The target was a MIP18 family-like domain-containing protein.

Target sequence: MSSDLPTLPDVPCPVPATPEPAAAAEAPAEPKTYDGPPPDETAMIEALKEVIDPELMINIVDLGLVYTITLDERQVHVDMTLTSPACPAGPQIVQQSKMALERLGGIEKANIRLVMSPPWSPARMTDEARDILGIF

Starting minibinder: PPHSPRAALESLYAFYDYFENDYEFAEFAIMVVRESLPSDAERRRVIRELGKRYGEDLLRILLDLYNQ

The two are predicted to dock like this:
């Protein structure tokens, strides 16, 4: 029974036939424990590029919102900021960043920290992002 | 566009857990109210509501930063 989360069934609800064991629960990948190597910085940056600022329609990496990324064993620590403290999409951006990193292999937990110093400015954007927004 | 006091509070409540400590949260919150709310009364209203929710230690930091 998965109404809100499209996870695969791993509950013995409707039938005593416990399906199959091992892969039954996507959850079993379950463990945030990984045997493979942790991701490199490029992989973490690419994951964060999936997070789009919905007001500017540009990913947060190209906007220059990601100040630091560090990996300590299997925990990622990200310092990031917002284009404005009053950004209405800020909470969504932070949550999506955490989720994008935690979906990577080799990461147990992503810790996002908001930092307001130094303040964001358009100078932090990539040349491509500034071209898209028409900022000369 | 500028936020209302309610919108500012909802945003600040959503951000609270992402700051390392109350002081950093307070610095952020003061930036939010100064950029989002045009009136001193609205800004102080948000500050008081944050104090009610998170406690007197935070309220004291907020007032110190706001009154600088």
């Amino acid at each position: 029974m998965s109404s809100d989360l499209p996870t695969l069934p791993d509950v013995p609800c409707p039938v005593p036939a416990t399906p199959e064991p091992a892969a039954a629960a996507e959850a079993p990948a379950e463990p945030k424990t990984y045997d493979g190597p942790p991701p490199d910085e490029t992989a973490m940056i690419e994951a964060l590029k999936e997070v789009i600022d919905p007001e500017l329609m540009i990913n947060i990496v190209d906007l220059g919102l990601v100040y630091t990324i560090t990996l300590d064993e299997r925990q990622v620590h990200v310092d990031m900021t917002l284009t404005s403290p009053a950004c209405p999409a800020g909470p969504q951006i932070v949550q999506q960043s955490k989720m994008a990193l935690e979906r990577l292999g080799g990461i147990e937990k992503a810790n996002i920290r908001l930092v307001m110093s130094p303040p964001w400015s358009p100078a932090r954007m990539t040349d491509e992002a500034r071209d898209i927004l028409g900022i000369f | 566009p500028p936020h209302s006091p309610r919108a500012a509070l909802e945003s600040l409540y959503a951000f609270y857990d992402y700051f390392e400590n109350d002081y950093e949260f307070a610095e952020f919150a003061i930036m939010v109210v100064r950029e989002s709310l045009p009136s001193d009364a609205e800004r102080r209203r948000v500050i008081r509501e944050l104090g009610k929710r998170y406690g007197e230690d935070l309220l004291r930091i907020l007032l110190d930063l706001y009154n600088q």

All structures and binding effects described here were computed rather than measured, so however reasonable they look, they remain predictions.

The first design carried F19R and was predicted to bind worse than the starting sequence, which remained the baseline. Phe19, in the loop after the binder's first helix, had rested against the target's Leu114. With arginine there, the binder could not be placed reliably. A charged side chain was probably a poor substitute for a ring lying against a leucine.

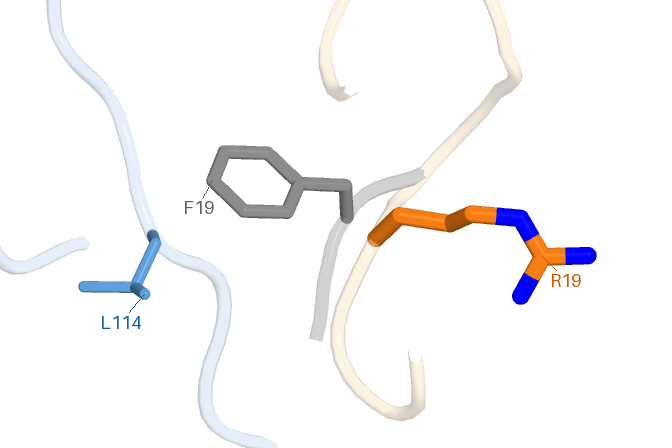
F19R beside the target's Leu114, with the variant laid onto the earlier pose, the old side chain in gray, the new one in orange and the target in blue. The close-ups each come from a single predicted structure, whose polar contacts are dashed; the description keeps to bonds found in a majority of the models.

With E20A/E24I/M31I, predicted affinity was lower. The binder's loop residue Glu20 had formed a salt bridge with the target's Arg113. In binder helix 2, Glu24 had grazed that arginine and Met31 had lain against the target's Pro85 and Met116. No dependable pose emerged, and either the lost charges or the shorter, branched residue at 31 could have been responsible.

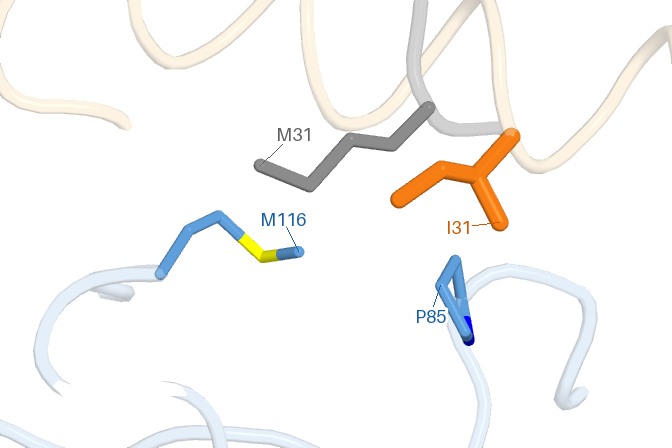
M31I with the target's Pro85 and Met116.

H3V/F19N weakened the modelled interaction. His3, near the binder's N-terminus, had only brushed the target's Ala86, so the likelier cause was putting a small polar amide where Phe19 had met the target's Leu114. The pose was uncertain, however, and the changes were not separated.

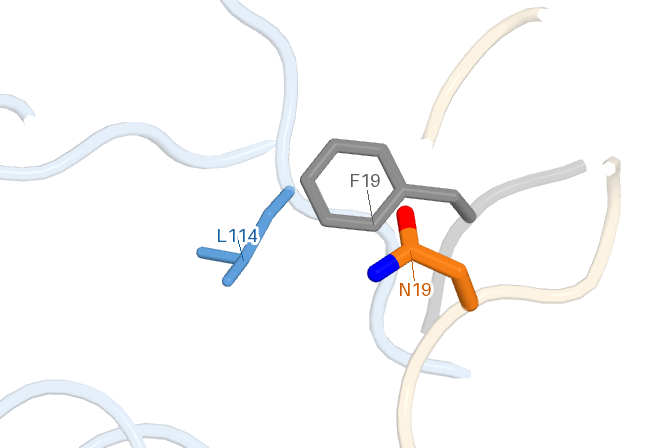
F19N with the target's Leu114.

The combination F19Y/E20Q/E35P was computed to be unfavorable. It added a hydroxyl to the ring beside the target's Leu114, neutralized the partner of the target's Arg113, and put proline into binder helix 2 where Glu35 had touched the target's Pro85. Proline tends to disrupt helices, but without a trustworthy pose no single change could be blamed.

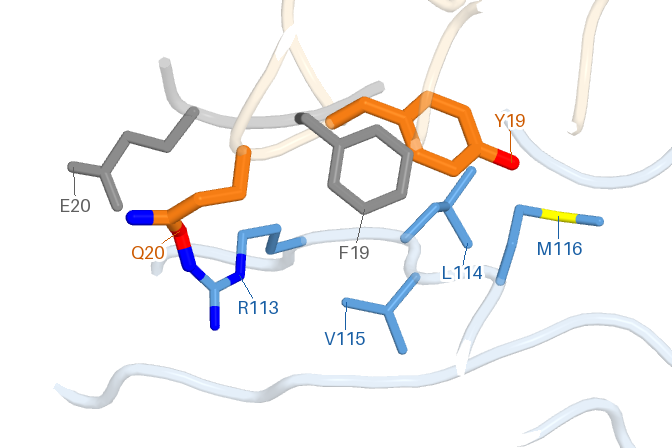
F19Y/E20Q with the target's Arg113, Leu114, Val115 and Met116.

Next came F15Y/Y18D/E24H, which was predicted to bind worse. Phe15 in binder helix 1 had sat among the target's Leu82, Gly90, Pro91 and Leu114. The binder's loop residue Tyr18 had covered the target's Val94, Ile112 and Leu114, making a main-chain hydrogen bond with that leucine, while Glu24 was marginal. The new binding mode was unresolved, though a hydroxyl and a carboxylate would plausibly be costly on so nonpolar a surface.

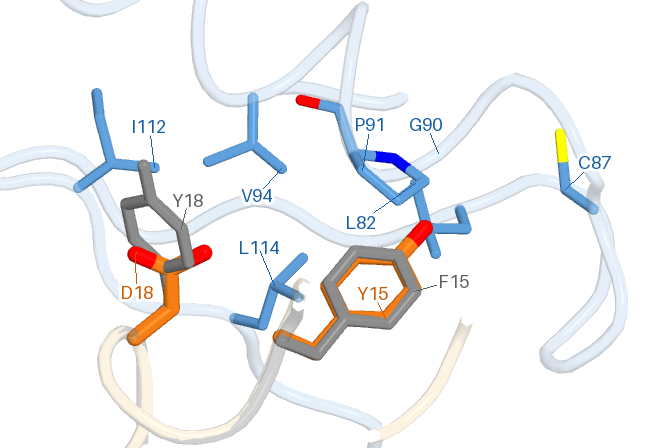
F15Y/Y18D laid onto the earlier pose, with target residues including Leu82, Pro91, Val94, Ile112 and Leu114.

With A7G/S11Y, predicted affinity was higher, and this design became the baseline. Both changes lay in binder helix 1, where position 7 made no lasting contact before or after. Ser11 had scarcely reached the target's Pro91, whereas Tyr11 lay along the target's Pro85, Ala86, Cys87 and Pro91 and hydrogen-bonded to the backbone of Pro85 and Cys87. Elsewhere, the binder's Pro1 met the target's Pro88 and its Glu24 formed a salt bridge with the target's Arg113, while its Phe28 left the target's Leu82. Tyrosine, able both to cover a loop and to bond to its backbone, was the likely source of the gain, although it was not tested alone.

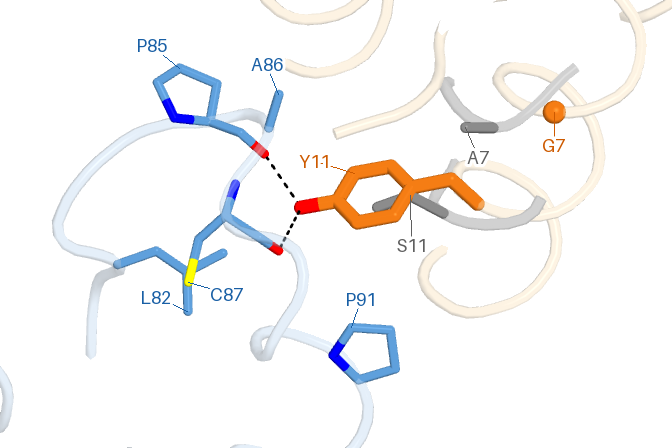
A7G/S11Y with the target's Leu82, Pro85, Ala86, Cys87 and Pro91.

On this baseline, F15L/F19L/M31F made the modelled interaction weaker. The binder gave up the rings at 15 and 19, both of which had touched the target's Leu114, and gained a rigid one where Met31 had met the target's Pro85 and Met116. Its placement became doubtful. Since every replacement was hydrophobic, shape seemed to matter at one or more of these sites.

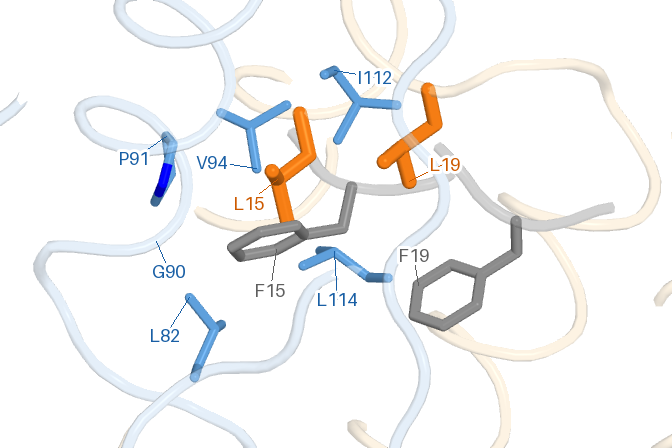
F15L/F19L with the target's Leu82, Gly90, Pro91, Val94, Ile112 and Leu114.

A14I/F19M/F28I was predicted to bind much worse. The binder's Ala14, in helix 1, had contacted the target's Pro91; its Phe19, the target's Leu114; and its Phe28, in helix 2, the target's Pro85 and Met116. Losing aromatic surface while adding β-branched residues to the helices may have spoiled the fit, but there was no reliable pose to show how.

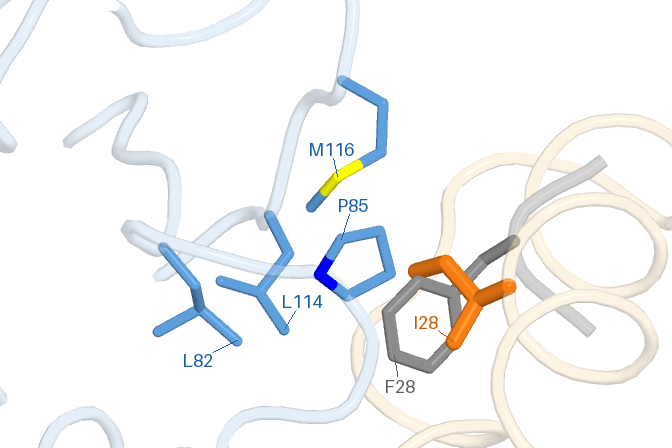
F28I with the target's Leu82, Pro85, Leu114 and Met116.

F15L alone made the modelled interaction much stronger and was carried forward. The binder's Leu15 kept the target's Pro91, Val94 and Leu114 as neighbors but no longer reached Leu82 or Gly90, and the binder's Pro1 eased away from the target's Pro88. Lost contacts hardly explain a gain; perhaps leucine fitted with less crowding than the ring. The same change had been part of F15L/F19L/M31F, so that setback apparently came from its companions or from the combination.

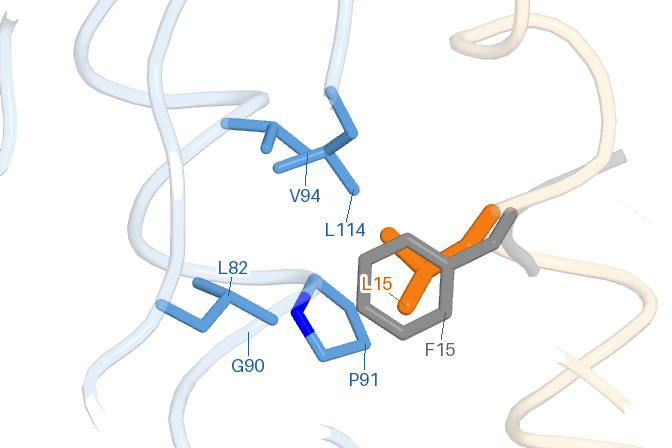
F15L with the target's Leu82, Gly90, Pro91, Val94 and Leu114.

A14M left predicted affinity about the same and was not kept. In binder helix 1, methionine touched the target's Pro91 just as alanine had, and its extra length found no new partner.

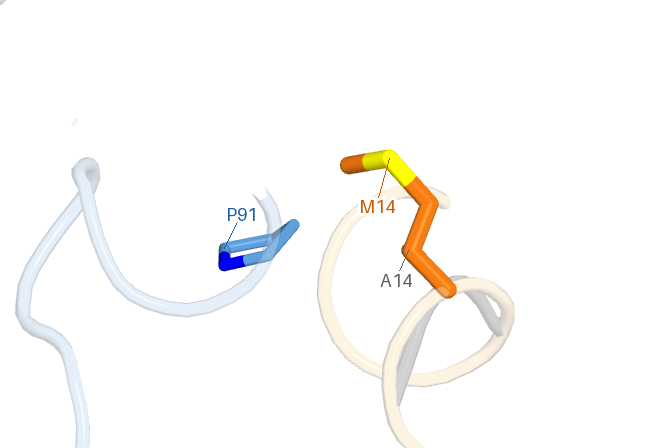
A14M beside the target's Pro91, with the old binder laid onto the new pose.

Y11D/V32E was computed to be strongly unfavorable. The binder's Asp11 lost the hydrogen bonds to the target's backbone and only skimmed its Pro88 and Pro91. In binder helix 2, Val32 had rested on the target's Pro85 and Ala86, but Glu32 hardly reached Pro85. The pose shifted, parting the binder's Glu24 and Met31 from the target's Arg113 and Met116, respectively, although the binder's Phe28 regained the target's Leu82. This uncharged target loop probably offered little to repay the desolvation of carboxylates.

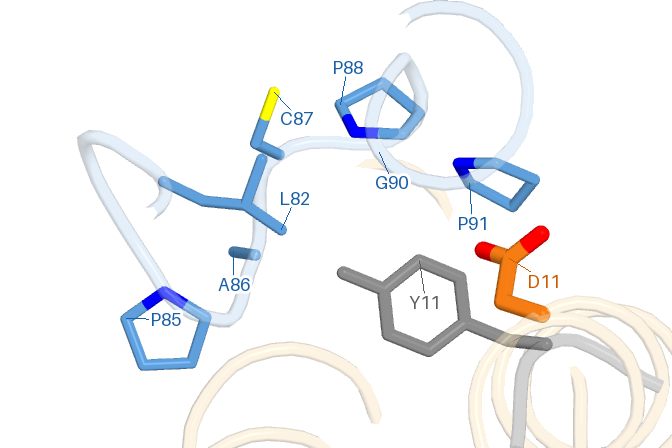
Y11D with target residues including Pro85, Ala86, Cys87, Pro88 and Pro91.

For Y11L/F28I, predicted affinity was far lower. The binder's Leu11 still met the target's Ala86 and Pro91, but lost Pro85, Cys87 and Pro88 along with the hydrogen bonds. Its Ile28 kept the target's Met116 and let go of Pro85. Both changes thus withdrew contact from that proline, and hydrophobicity alone did not reproduce what the aromatic residues had done.

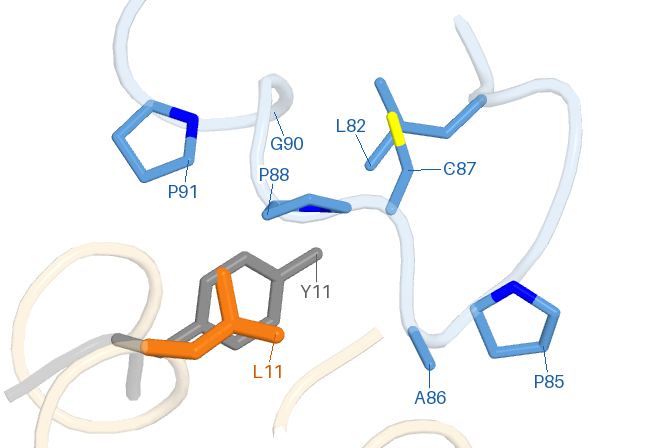
Y11L with target residues including Pro85, Ala86, Cys87 and Pro91.

The design with Y11V/E20R/M31Y was predicted to bind much worse. The binder's short Val11 made only glancing contact with the target loop from Pro85 to Pro88. Its Arg20 put a positive charge beside the target's Arg113 in place of a salt bridge, and the bridge from binder Glu24 disappeared too. The binder's Tyr31 preserved methionine's contacts with the target's Pro85 and Met116, making the other changes the likelier causes.

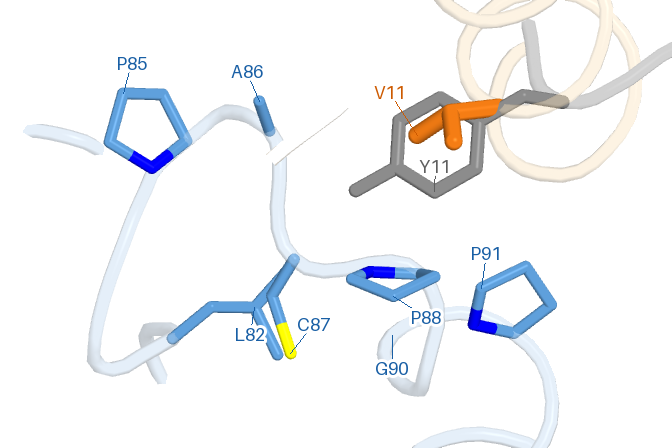
Y11V with target residues including Pro85, Ala86, Cys87 and Pro88.

F19P greatly weakened the modelled interaction. Proline removed the binder ring that had leaned on the target's Leu114, and no convincing pose remained. It may also have distorted the loop beside the binder's Tyr18, whose backbone had bonded to that same leucine. Together with F19R, this gave direct support for keeping Phe19.

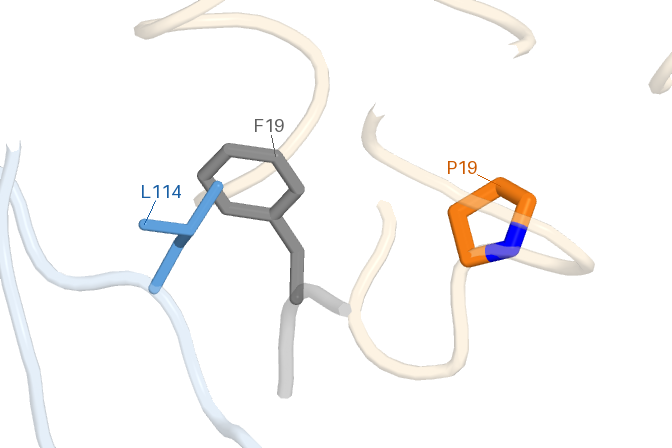
F19P laid onto the earlier pose, with the target's Leu114.

The single change F28M lowered predicted affinity. In binder helix 2, Met28 held on to the target's Met116 but lost Pro85, as isoleucine had in Y11L/F28I. The broad phenyl ring appeared better able to span those target residues than either aliphatic side chain.

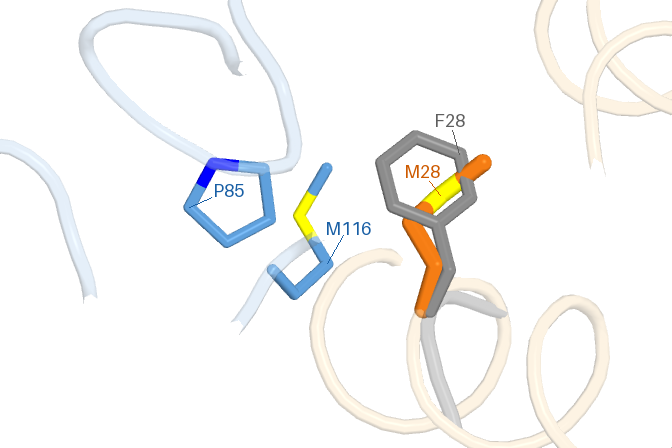
F28M with the target's Pro85 and Met116, the old binder laid onto the new pose.

R48Y was computed to be roughly neutral, and the baseline stayed as it was. Neither arginine nor tyrosine at this site in binder helix 3 made persistent contact with the target.

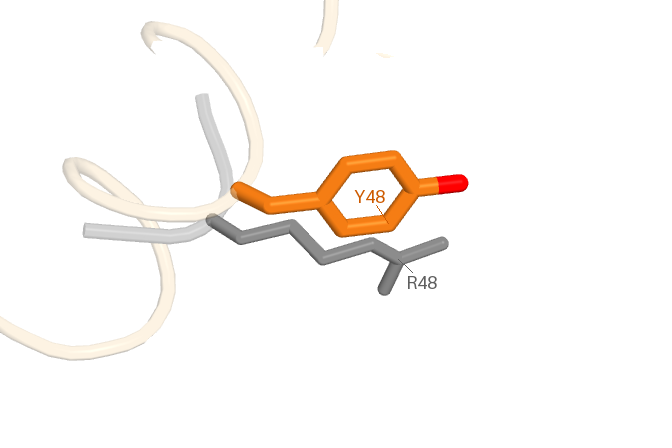
R48Y, with no target residue near enough to be drawn.

P1T/A41S/L62A was predicted to bind better and became the baseline. The binder's Pro1 had lightly brushed the target's Ala86 and Pro88, whereas Thr1 had no settled contact. Positions 41 and 62, in binder helices 3 and 4, had none before or after. The contacts did not explain this gain, and no one change could be credited.

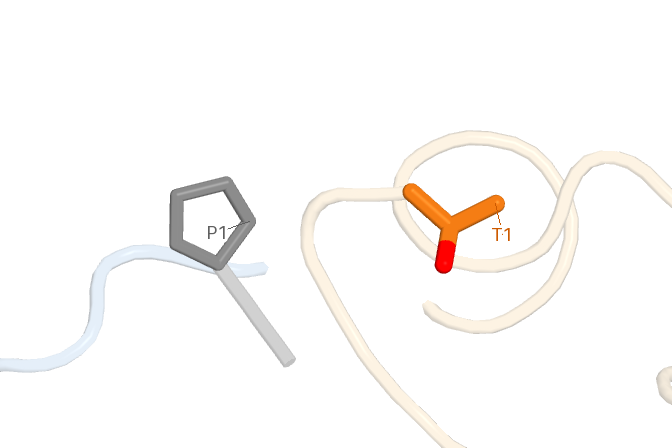
P1T, with the old binder laid onto the new pose and no target residue near enough to be drawn.

With Y18W/M31E/E35D, the modelled interaction became far weaker. The binder's Trp18 kept tyrosine's contacts and main-chain hydrogen bond and also reached the target's Gln95 and Lys98, but the binder's Leu15 lost the target's Val94. In binder helix 2, Glu31 retained the target's Pro85 and lost Met116. The binder's Glu35 had by now been hydrogen-bonding to the target's Ser84 and touching Ala86, whereas the shorter Asp35 merely grazed Pro85. The losses along helix 2 may have outweighed any benefit from the larger ring, or tryptophan may itself have disturbed the fit.

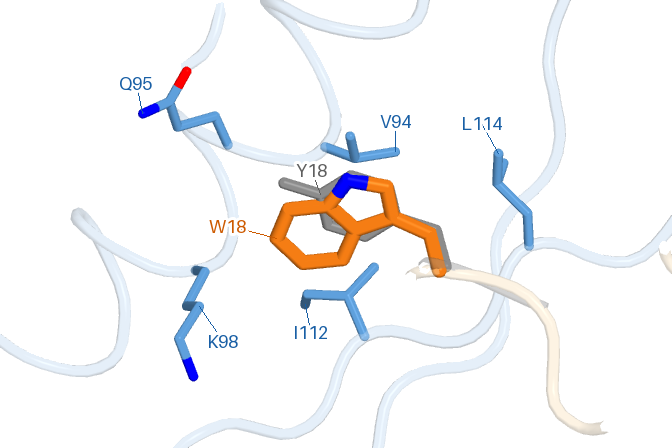
Y18W with the target's Val94, Gln95, Lys98, Ile112 and Leu114, the old binder laid onto the new pose.

The best design overall carried P1T/A7G/S11Y/F15L/A41S/L62A. It was predicted to bind far better than the starting minibinder, and its interface was modelled with confidence.

Final sequence: TPHSPRGALEYLYALYDYFENDYEFAEFAIMVVRESLPSDSERRRVIRELGKRYGEDLLRIALDLYNQ

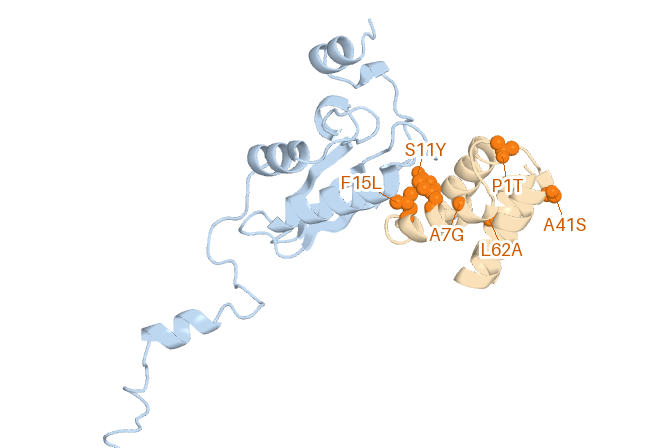
The whole final complex, with the target in pale blue, the binder in pale orange and side chains that differ from the start as orange spheres.

Against this target, the predictions favored a closely fitted hydrophobic face supported by specific polar contacts. At binder position 11 they favored tyrosine, which covered the target's Pro85 to Cys87 loop and bonded to its backbone. At 15, leucine was much preferred to phenylalanine against the target's Pro91, Val94 and Leu114, while alanine sufficed at 14. The binder's aromatic Tyr18 and Phe19 covered the target strand around Leu114, and its Phe28 spanned the target's Pro85 and Met116. The best design also kept nonpolar Met31 and Val32 against the target's Pro85, acidic Glu20 and Glu24 beside the target's Arg113, and Glu35 within reach of the target's Ser84, though these binder residues, like Tyr11 and Tyr18, were only varied in combinations.

The predictions argued against arginine or proline at binder position 19 and methionine at 28. Less directly, they disfavored aliphatic or acidic residues at 11, isoleucine at 28, carboxylates at 18, 31 or 32, and neutralizing or reversing the charge facing the target's Arg113.